Recognition of an SMI1/KNR4 family protein by a nanobody

The target was an SMI1/KNR4 family protein from Pseudomonadota, or possibly one domain of it.

Target sequence: MNIKSISGVAEINKGATQNELISLEVQLGNSIPSEYRTLLENANGFALKNGLIVYPTAEIFERNETFEVTEYAPGYLAIGDDSGGRAILISIEGNGVYLVDQGSMDPDEFELLSPTLSDWILQGCKLV

Starting nanobody (VHH): EVQLVESGGGVVQPGGSLRLSCAASGFTFSNFRMSWVRQAPGKGPEWVSSILGSGALTLYADSVKGRFTISRDNSKNTLYLQMNSLRPEDTALYYCAKEVDYQRVEDGYSSQGTLVTVSS

Modelled complex:
Amino acid sequence: MNIKSISGVAEINKGATQNELISLEVQLGNSIPSEYRTLLENANGFALKNGLIVYPTAEIFERNETFEVTEYAPGYLAIGDDSGGRAILISIEGNGVYLVDQGSMDPDEFELLSPTLSDWILQGCKLV
Amino acid sequence: EVQLVESGGGVVQPGGSLRLSCAASGFTFSNFRMSWVRQAPGKGPEWVSSILGSGALTLYADSVKGRFTISRDNSKNTLYLQMNSLRPEDTALYYCAKEVDYQRVEDGYSSQGTLVTVSS
């Protein structure tokens, strides 16, 4: 995954260590999808100038608790937000990158952003 | 009651350094994005820098990138701004803000701010 080539990058952290990834998976009680693990290994959090934030490992558990993802959208994981009240989700066991209103966190309202995380990154993390 | 109290401002020559502090109380500090915002005389507020709750991601306005460093100590409920290579255009009243979008300045709780004056 080549995050540095995305148009409008504001900040890119260095990649997550294996200890950081293990700690995240312990906190979540699940393994994370392999594409998401690869993303975090390349950049442990990044931001675009348009307000998109993809969370570093240190934020992921707390953000998912705050959005109540386990309660309202079981089987999904919030990996970022648009800084404007919408969360970016992935399926833990499926595919797809989704956008949803943080206040509802309603699977019936999910908008598909991309069929896979790799494709979403390749296309520049579009929010439409 | 949410309180944010800034300190560390002063008068400094161009090229100098200052470190601002913001003491926070009345909320779970570590759960919130924090920002520094400045307002120069006769101008509107300008976003300077933001930091996520854990401190693991930081963002800067282009005008301060490479010169300013935002940080936080969640055990002390304190936000910091290290300002190096100061320029006269950095002269402003500086305040911290809770949960401000780095592109918008919406939520500052009460703050007198701390004045930074850069002059030769």

The site on the target combined a nonpolar patch (F46, A47, I53 and P56) with charged residues, including the helical E59 and the strand residue D81. In the starting nanobody, L52, L57 and L59, in and beside CDR2, covered the patch. Binder S54 hydrogen-bonded to target E59, binder R33 formed a salt bridge with target D81, and Y102 and Q103 of CDR3 met target K49.

Numbering is sequential along each chain and follows no antibody convention. Each trial was made from, and compared with, the best design so far, called the parent. All structures and changes in binding were computed predictions, and none was checked by experiment.

Trial 1. The substitutions G55M and Y102H were predicted to destabilize the complex greatly. In the parent, binder G55 grazed target E59 and binder Y102 rested against target K49, but the variant could not be placed reliably. Methionine may have crowded CDR2, or histidine may have offered too little packing surface; the pair did not distinguish these possibilities.

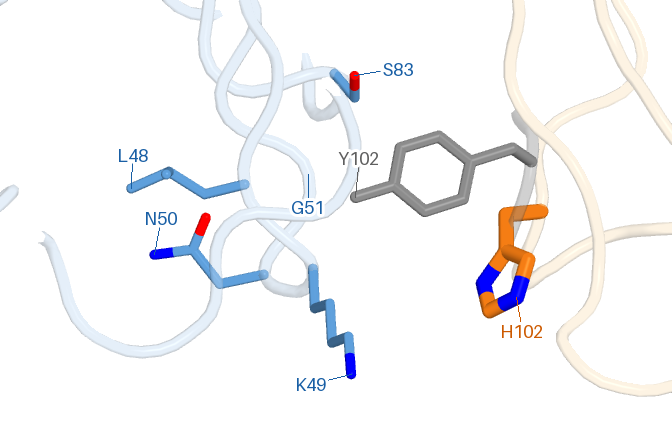
Y102H near target K49, G51 and S83, with the variant laid onto the parent's pose (old side chain gray, new one orange, target residues blue). The close-ups each come from a single predicted structure, whose polar contacts are dashed; the description keeps to bonds found in a majority of the models.

Trial 2. S54F with R104K gave a far better predicted binder, which became the parent. Binder F54 gave up the serine's side-chain hydrogen bond to target E59, kept the backbone one, and lay against target E59 and E62. The backbones of binder G55 and A56 also gained hydrogen bonds to E59, suggesting that the loop had settled more closely around the carboxylate. Position 104 made no lasting contact with either side chain.

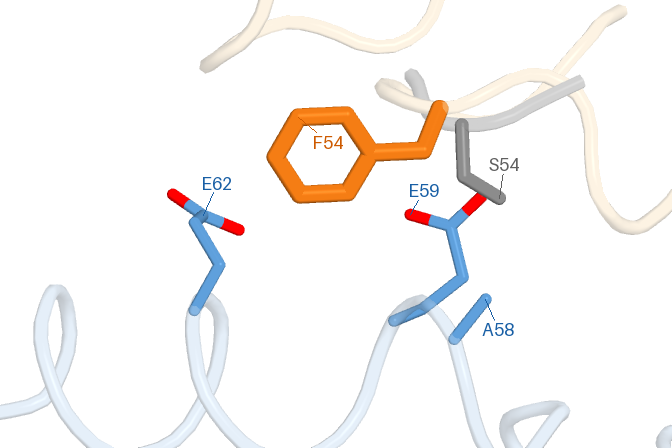
S54F beside target A58, E59 and E62.

Trial 3. With F54P, G55L and T58I, predicted binding was much weaker. The parent had bonded to target E59 through the backbones of F54 and G55, while its T58 only brushed target E11. No dependable binding mode emerged for the variant. Proline lacks the amide hydrogen needed to donate to a carboxylate, a plausible cause, although leucine at 55 could also have disturbed the loop.

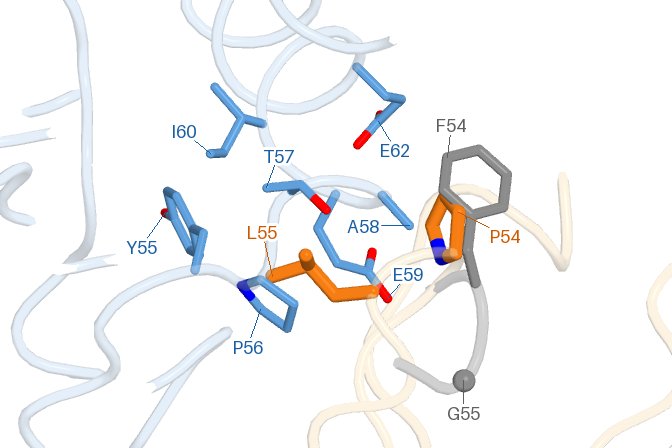
G55L and F54P near target P56, A58, E59 and E62, with the variant laid onto the parent's pose.

Trial 4. T58K alone was predicted to strengthen binding and was carried forward. The binder's new lysine, like the threonine before it, made only marginal contact with target E11. A positive charge might suit this acidic target at long range, but the contacts did not explain the gain.

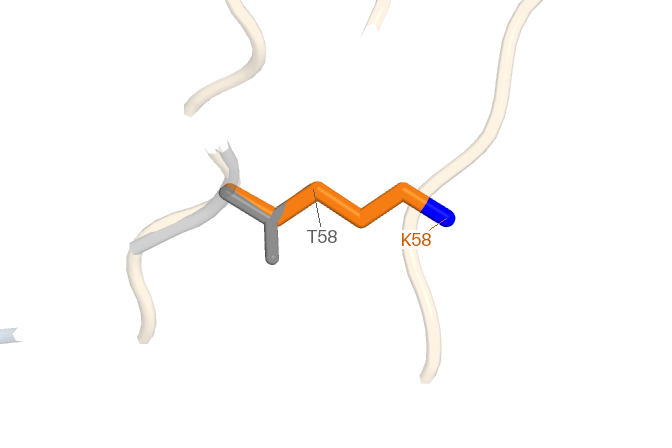
T58K, with no target residue close enough to be drawn.

Trial 5. Q103R left predicted binding essentially unchanged, and the parent was retained. Binder Q103 had no persistent partner in this parent, whereas arginine hydrogen-bonded to the backbones of target N50 and D82 and lay against N50 and G51. The cost of desolvating and ordering a long, charged side chain may have offset these additions.

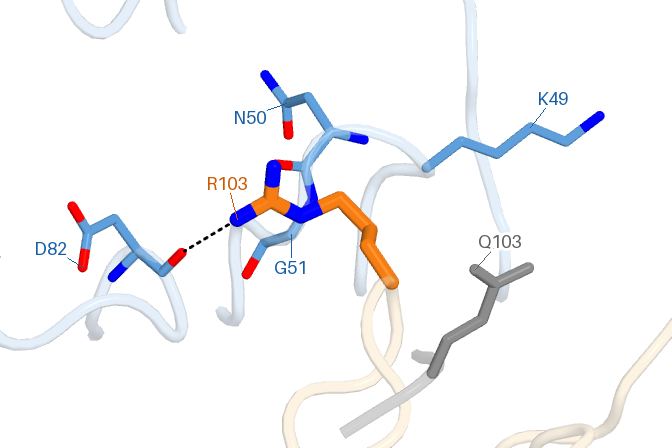
Q103R near target K49, N50, G51 and D82, with the parent laid onto the new pose.

Trial 6. When R33H and Y102F were combined, the modelled interface deteriorated sharply. Binder R33 had paired with target D81 and hydrogen-bonded to S83; the shorter, largely neutral histidine scarcely reached the surface. Binder Y102 had bonded to the backbones of target L48, K49 and G51, whereas phenylalanine, lacking the hydroxyl, only leaned on target I53. Either loss of polar contacts could have been responsible.

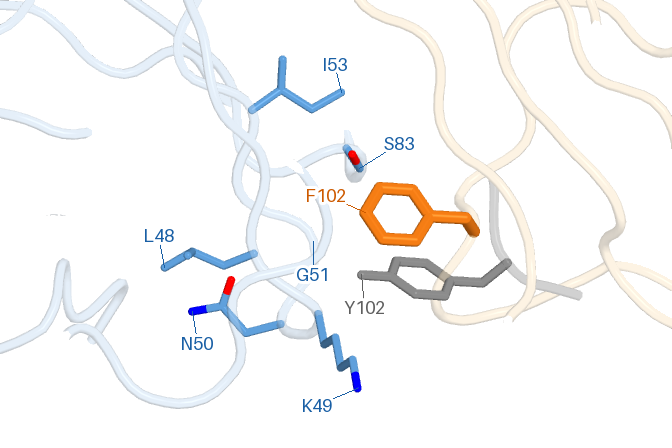
Y102F among target L48, K49, G51, I53 and S83.

Trial 7. The reversion F54S produced a much poorer predicted binder. Serine recovered its side-chain hydrogen bond to target E59, but the ring's packing against target E59 and E62 disappeared, as did the backbone bonds from binder G55 and A56. In this background, phenylalanine apparently supported the whole loop's hold on E59, which also pointed to S54F as the main source of the gain in trial 2.

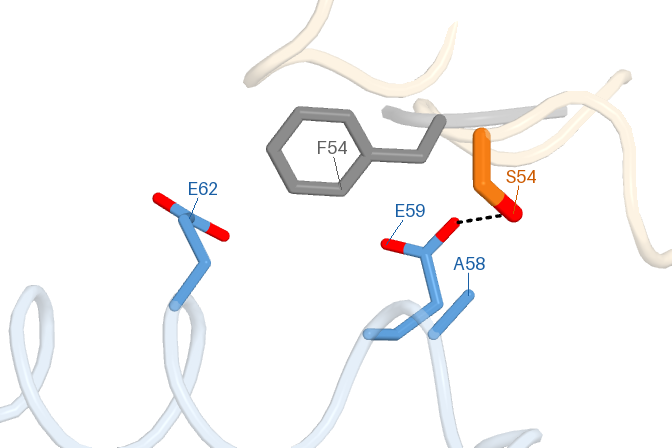
F54S beside target A58, E59 and E62.

Trial 8. L52F, L59I and Y102W together were predicted to weaken binding markedly. Binder F52 kept the leucine's partners and added target Y55, but binder I59 lost target E11, retaining only A47. Binder W102 still packed near target K49 and bonded to S83, without the tyrosine's bonds to the target backbone. Binder D62 gained a salt bridge with target K49, while binder R33 came close to the like-charged target R63. That repulsion and the lost contacts may have outweighed the additions.

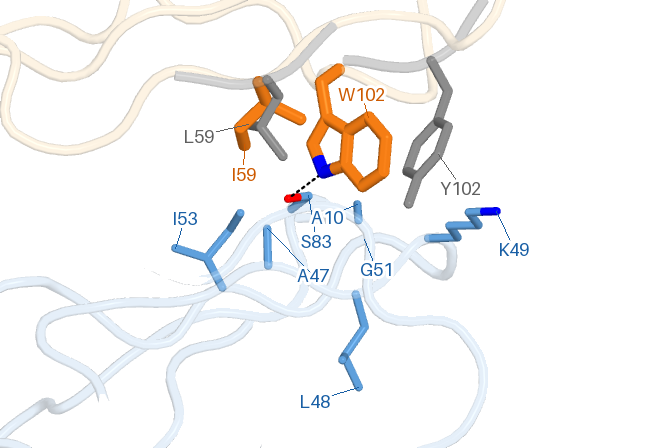
Y102W and L59I with target A47, L48, K49, G51 and S83.

Trial 9. After the single substitution G55I, predicted binding was far weaker. The binder glycine had hydrogen-bonded through its backbone to target E59, and the variant had no well-defined position on the target. A β-branched residue probably could not fit the space or adopt the backbone angles available to glycine. The same reasoning would cover methionine and leucine in trials 1 and 3.

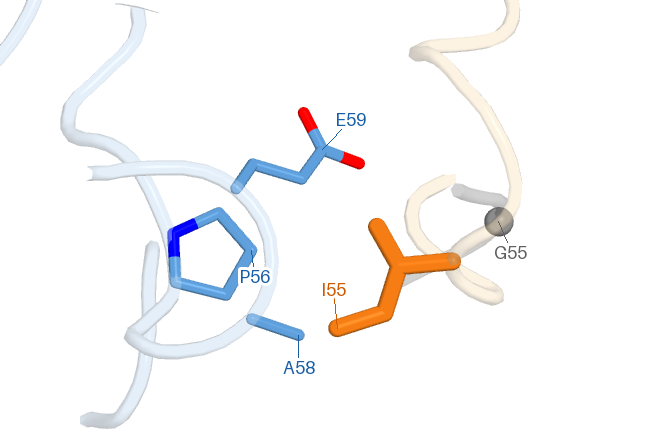
G55I near target P56, A58 and E59.

Trial 10. F54H and L57T were predicted to destabilize the complex severely, leaving its geometry uncertain. In the parent, L57 had covered target F46, I53 and P56, and F54 had lain along target E59 and E62. Both replacements were smaller and more polar, so reduced nonpolar packing was a reasonable explanation, though it could not be assigned to either one.

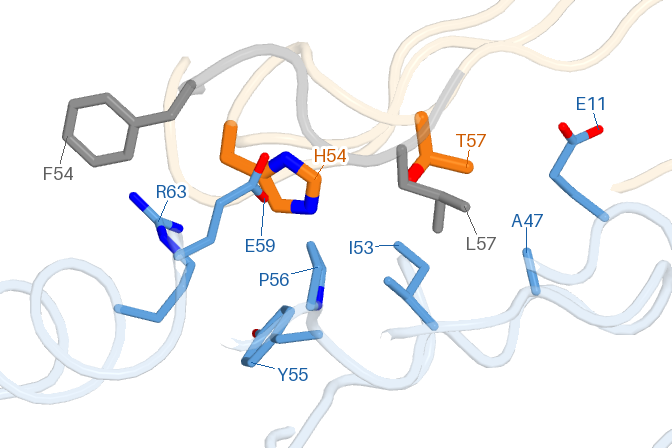
L57T and F54H with target E11, I53, P56, E59 and R63.

Trial 11. The variant carrying S30T, L52Y and Y102W was a far poorer predicted binder, with no trustworthy arrangement from which to read contacts. Binder S30 had been peripheral, just reaching target E62, whereas binder L52 had sat against target I53 and E59. As in trial 8, an aromatic residue at 52 accompanied tryptophan at 102, so crowding at one could not be separated from lost hydrogen bonds at the other.

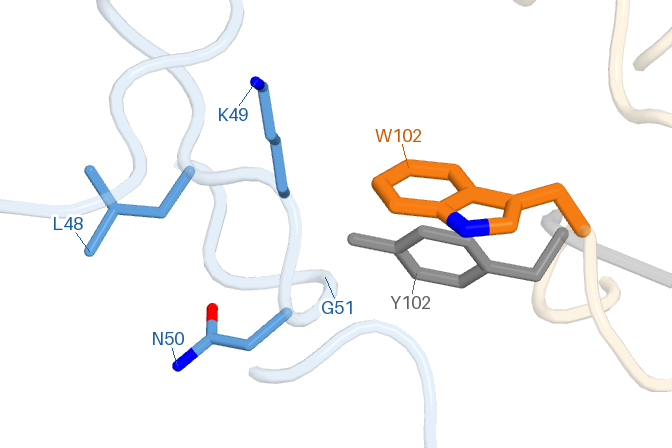
Y102W beside target L48, K49, N50 and G51.

Trial 12. L52N, G53R and Y102Q were predicted to weaken binding greatly, and no convincing complex was obtained. They put a polar amide where leucine had met target I53, added a long side chain where the binder backbone had bonded to target E59, and removed the ring lying on target K49 and G51. Any of these might have been disruptive, and positive charge beside E59 was evidently not enough to compensate.

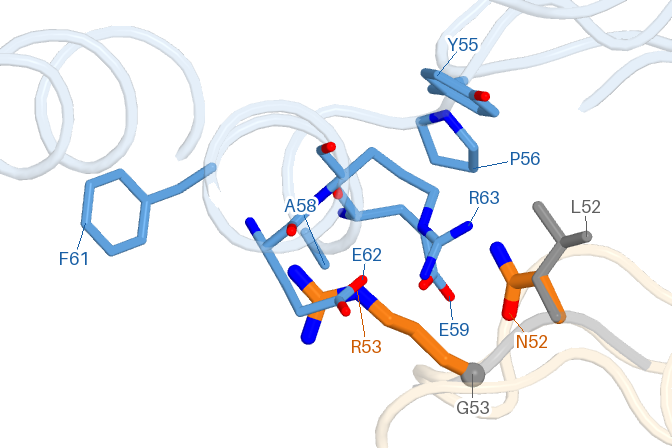
G53R and L52N near target Y55, E59, E62 and R63, with the variant laid onto the parent's pose.

Trial 13. With G53Y, F54Y and L59Y, the modelled interface deteriorated, though not drastically. Binder Y53 kept its backbone bond to target E59, packed against R63 and hydrogen-bonded to D81. Binder Y54 behaved like phenylalanine, and binder Y59 extended its coverage to target A10 and I53. However, binder R33 lost its salt bridge with target D81, perhaps through competition from Y53, and broader packing apparently did not repay that loss.

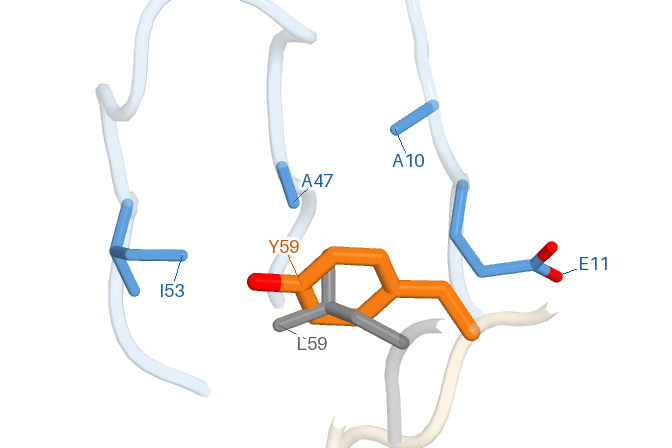
L59Y with target A10, E11, A47 and I53.

Trial 14. F54S and Q103R, now made together, were predicted to stabilize the complex, and both entered the parent. Serine again bonded to target E59 while binder G55 and A56 lost their backbone bonds to it. Binder R103, however, occupied a different site from that in trial 5, forming a salt bridge with target E68, packing against F67 and bonding to the backbones of target F67, Q102 and G103. Binder N31 met target E62, and binder E99 paired with target R63 while approaching the like-charged D81. Made singly in the same parent, F54S had been very unfavorable and Q103R neutral. The smaller residue at 54 may have let the nanobody shift so that arginine reached better partners.

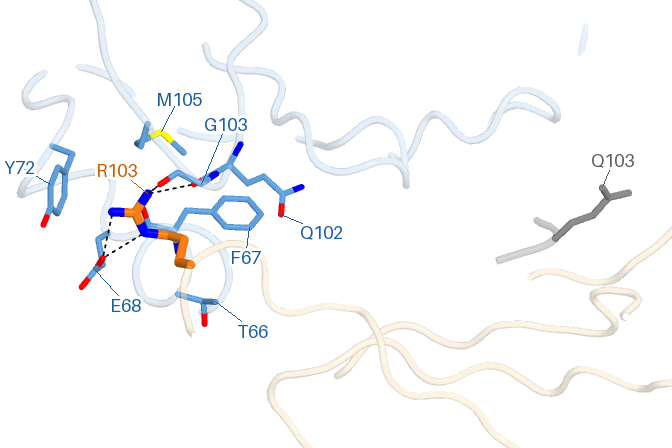
Q103R near target F67, E68, Q102 and G103, with the parent laid onto the new pose.

Trial 15. On introducing A56S, V100A and V105G, the modelled interface improved, and all three were kept. Binder S56 preserved the alanine's backbone bond to target N13 and its packing against P56, and added a hydrogen bond to target E59. Binder positions 100 and 105 had no consistent target contact before or after. Binder R103 gained a bond to the backbone of target S104, while binder E99 lost its salt bridge with target R63. The gain could have come from the new hydroxyl, an adjustment of CDR3, or both.

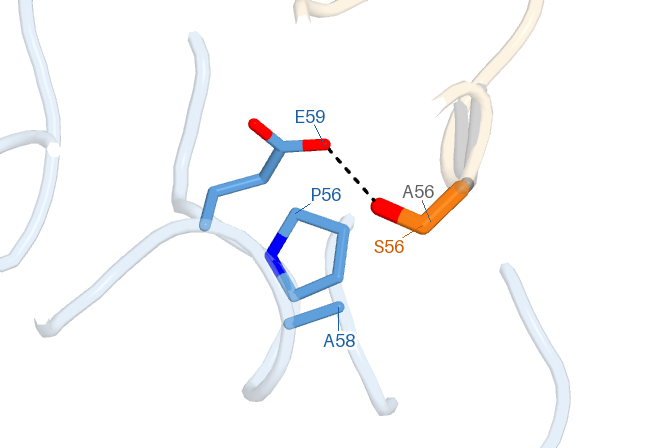
A56S beside target P56, A58 and E59.

Trial 16. L57D with L59F made predicted binding much weaker, and the variant's placement was unresolved. Binder L57 had rested on target E11, I53 and P56, and binder L59 on target E11 and A47. Aspartate would have brought a negative charge onto nonpolar surface beside a glutamate, a likely penalty, although the bulk of phenylalanine may have contributed.

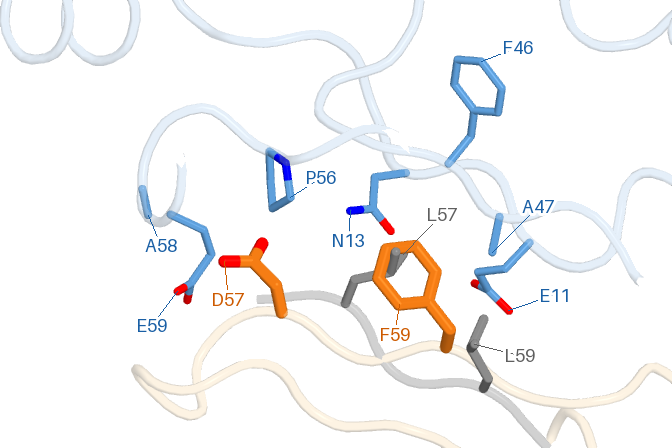
L57D and L59F with target E11, F46, A47 and P56.

The best design was that of trial 15, a far better predicted binder than the starting nanobody, with a confidently modelled interface. It carried A56S, T58K, V100A, Q103R, R104K and V105G, position 54 having returned to serine.

Final nanobody: EVQLVESGGGVVQPGGSLRLSCAASGFTFSNFRMSWVRQAPGKGPEWVSSILGSGSLKLYADSVKGRFTISRDNSKNTLYLQMNSLRPEDTALYYCAKEADYRKGEDGYSSQGTLVTVSS

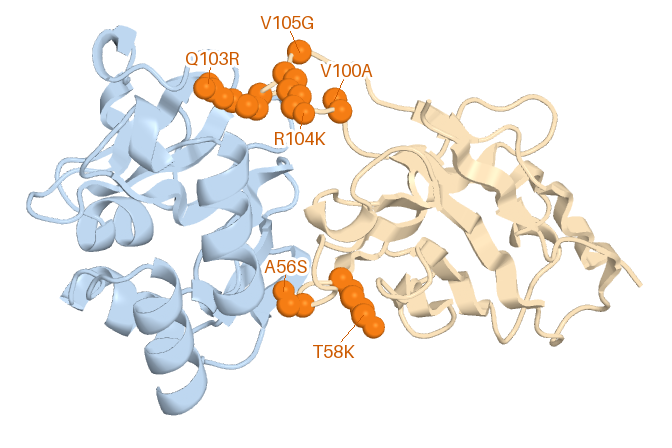
The whole final complex, with the target pale blue, the binder pale orange and the side chains that differ from the start as orange spheres.

The predictions favored a binder that offered hydrogen-bond donors and positive charge to the target's carboxylates while covering its nonpolar patch. Target E59 was held by the backbones of binder G53 and S54 and the hydroxyls of S54 and S56, with glycine retained at 55. Binder R33 paired with target D81, and binder R103 with target E68 and nearby backbone. Leucines at binder positions 52, 57 and 59 covered target A47, I53 and P56, and lysine was preferred at 58 without a clear structural reason. Positions 54 and 103 were best chosen together: phenylalanine at 54 suited glutamine at 103, but serine with arginine did better still.

The predictions most directly disfavored a bulky residue at binder position 55. On the weaker evidence of combined substitutions, they also argued against proline at 54, a polar or acidic residue at 57, and replacing R33, L52, G53, L59 or Y102. Added contacts alone were a poor guide to predicted binding, especially when they came at the expense of an existing salt bridge or hydrogen bond.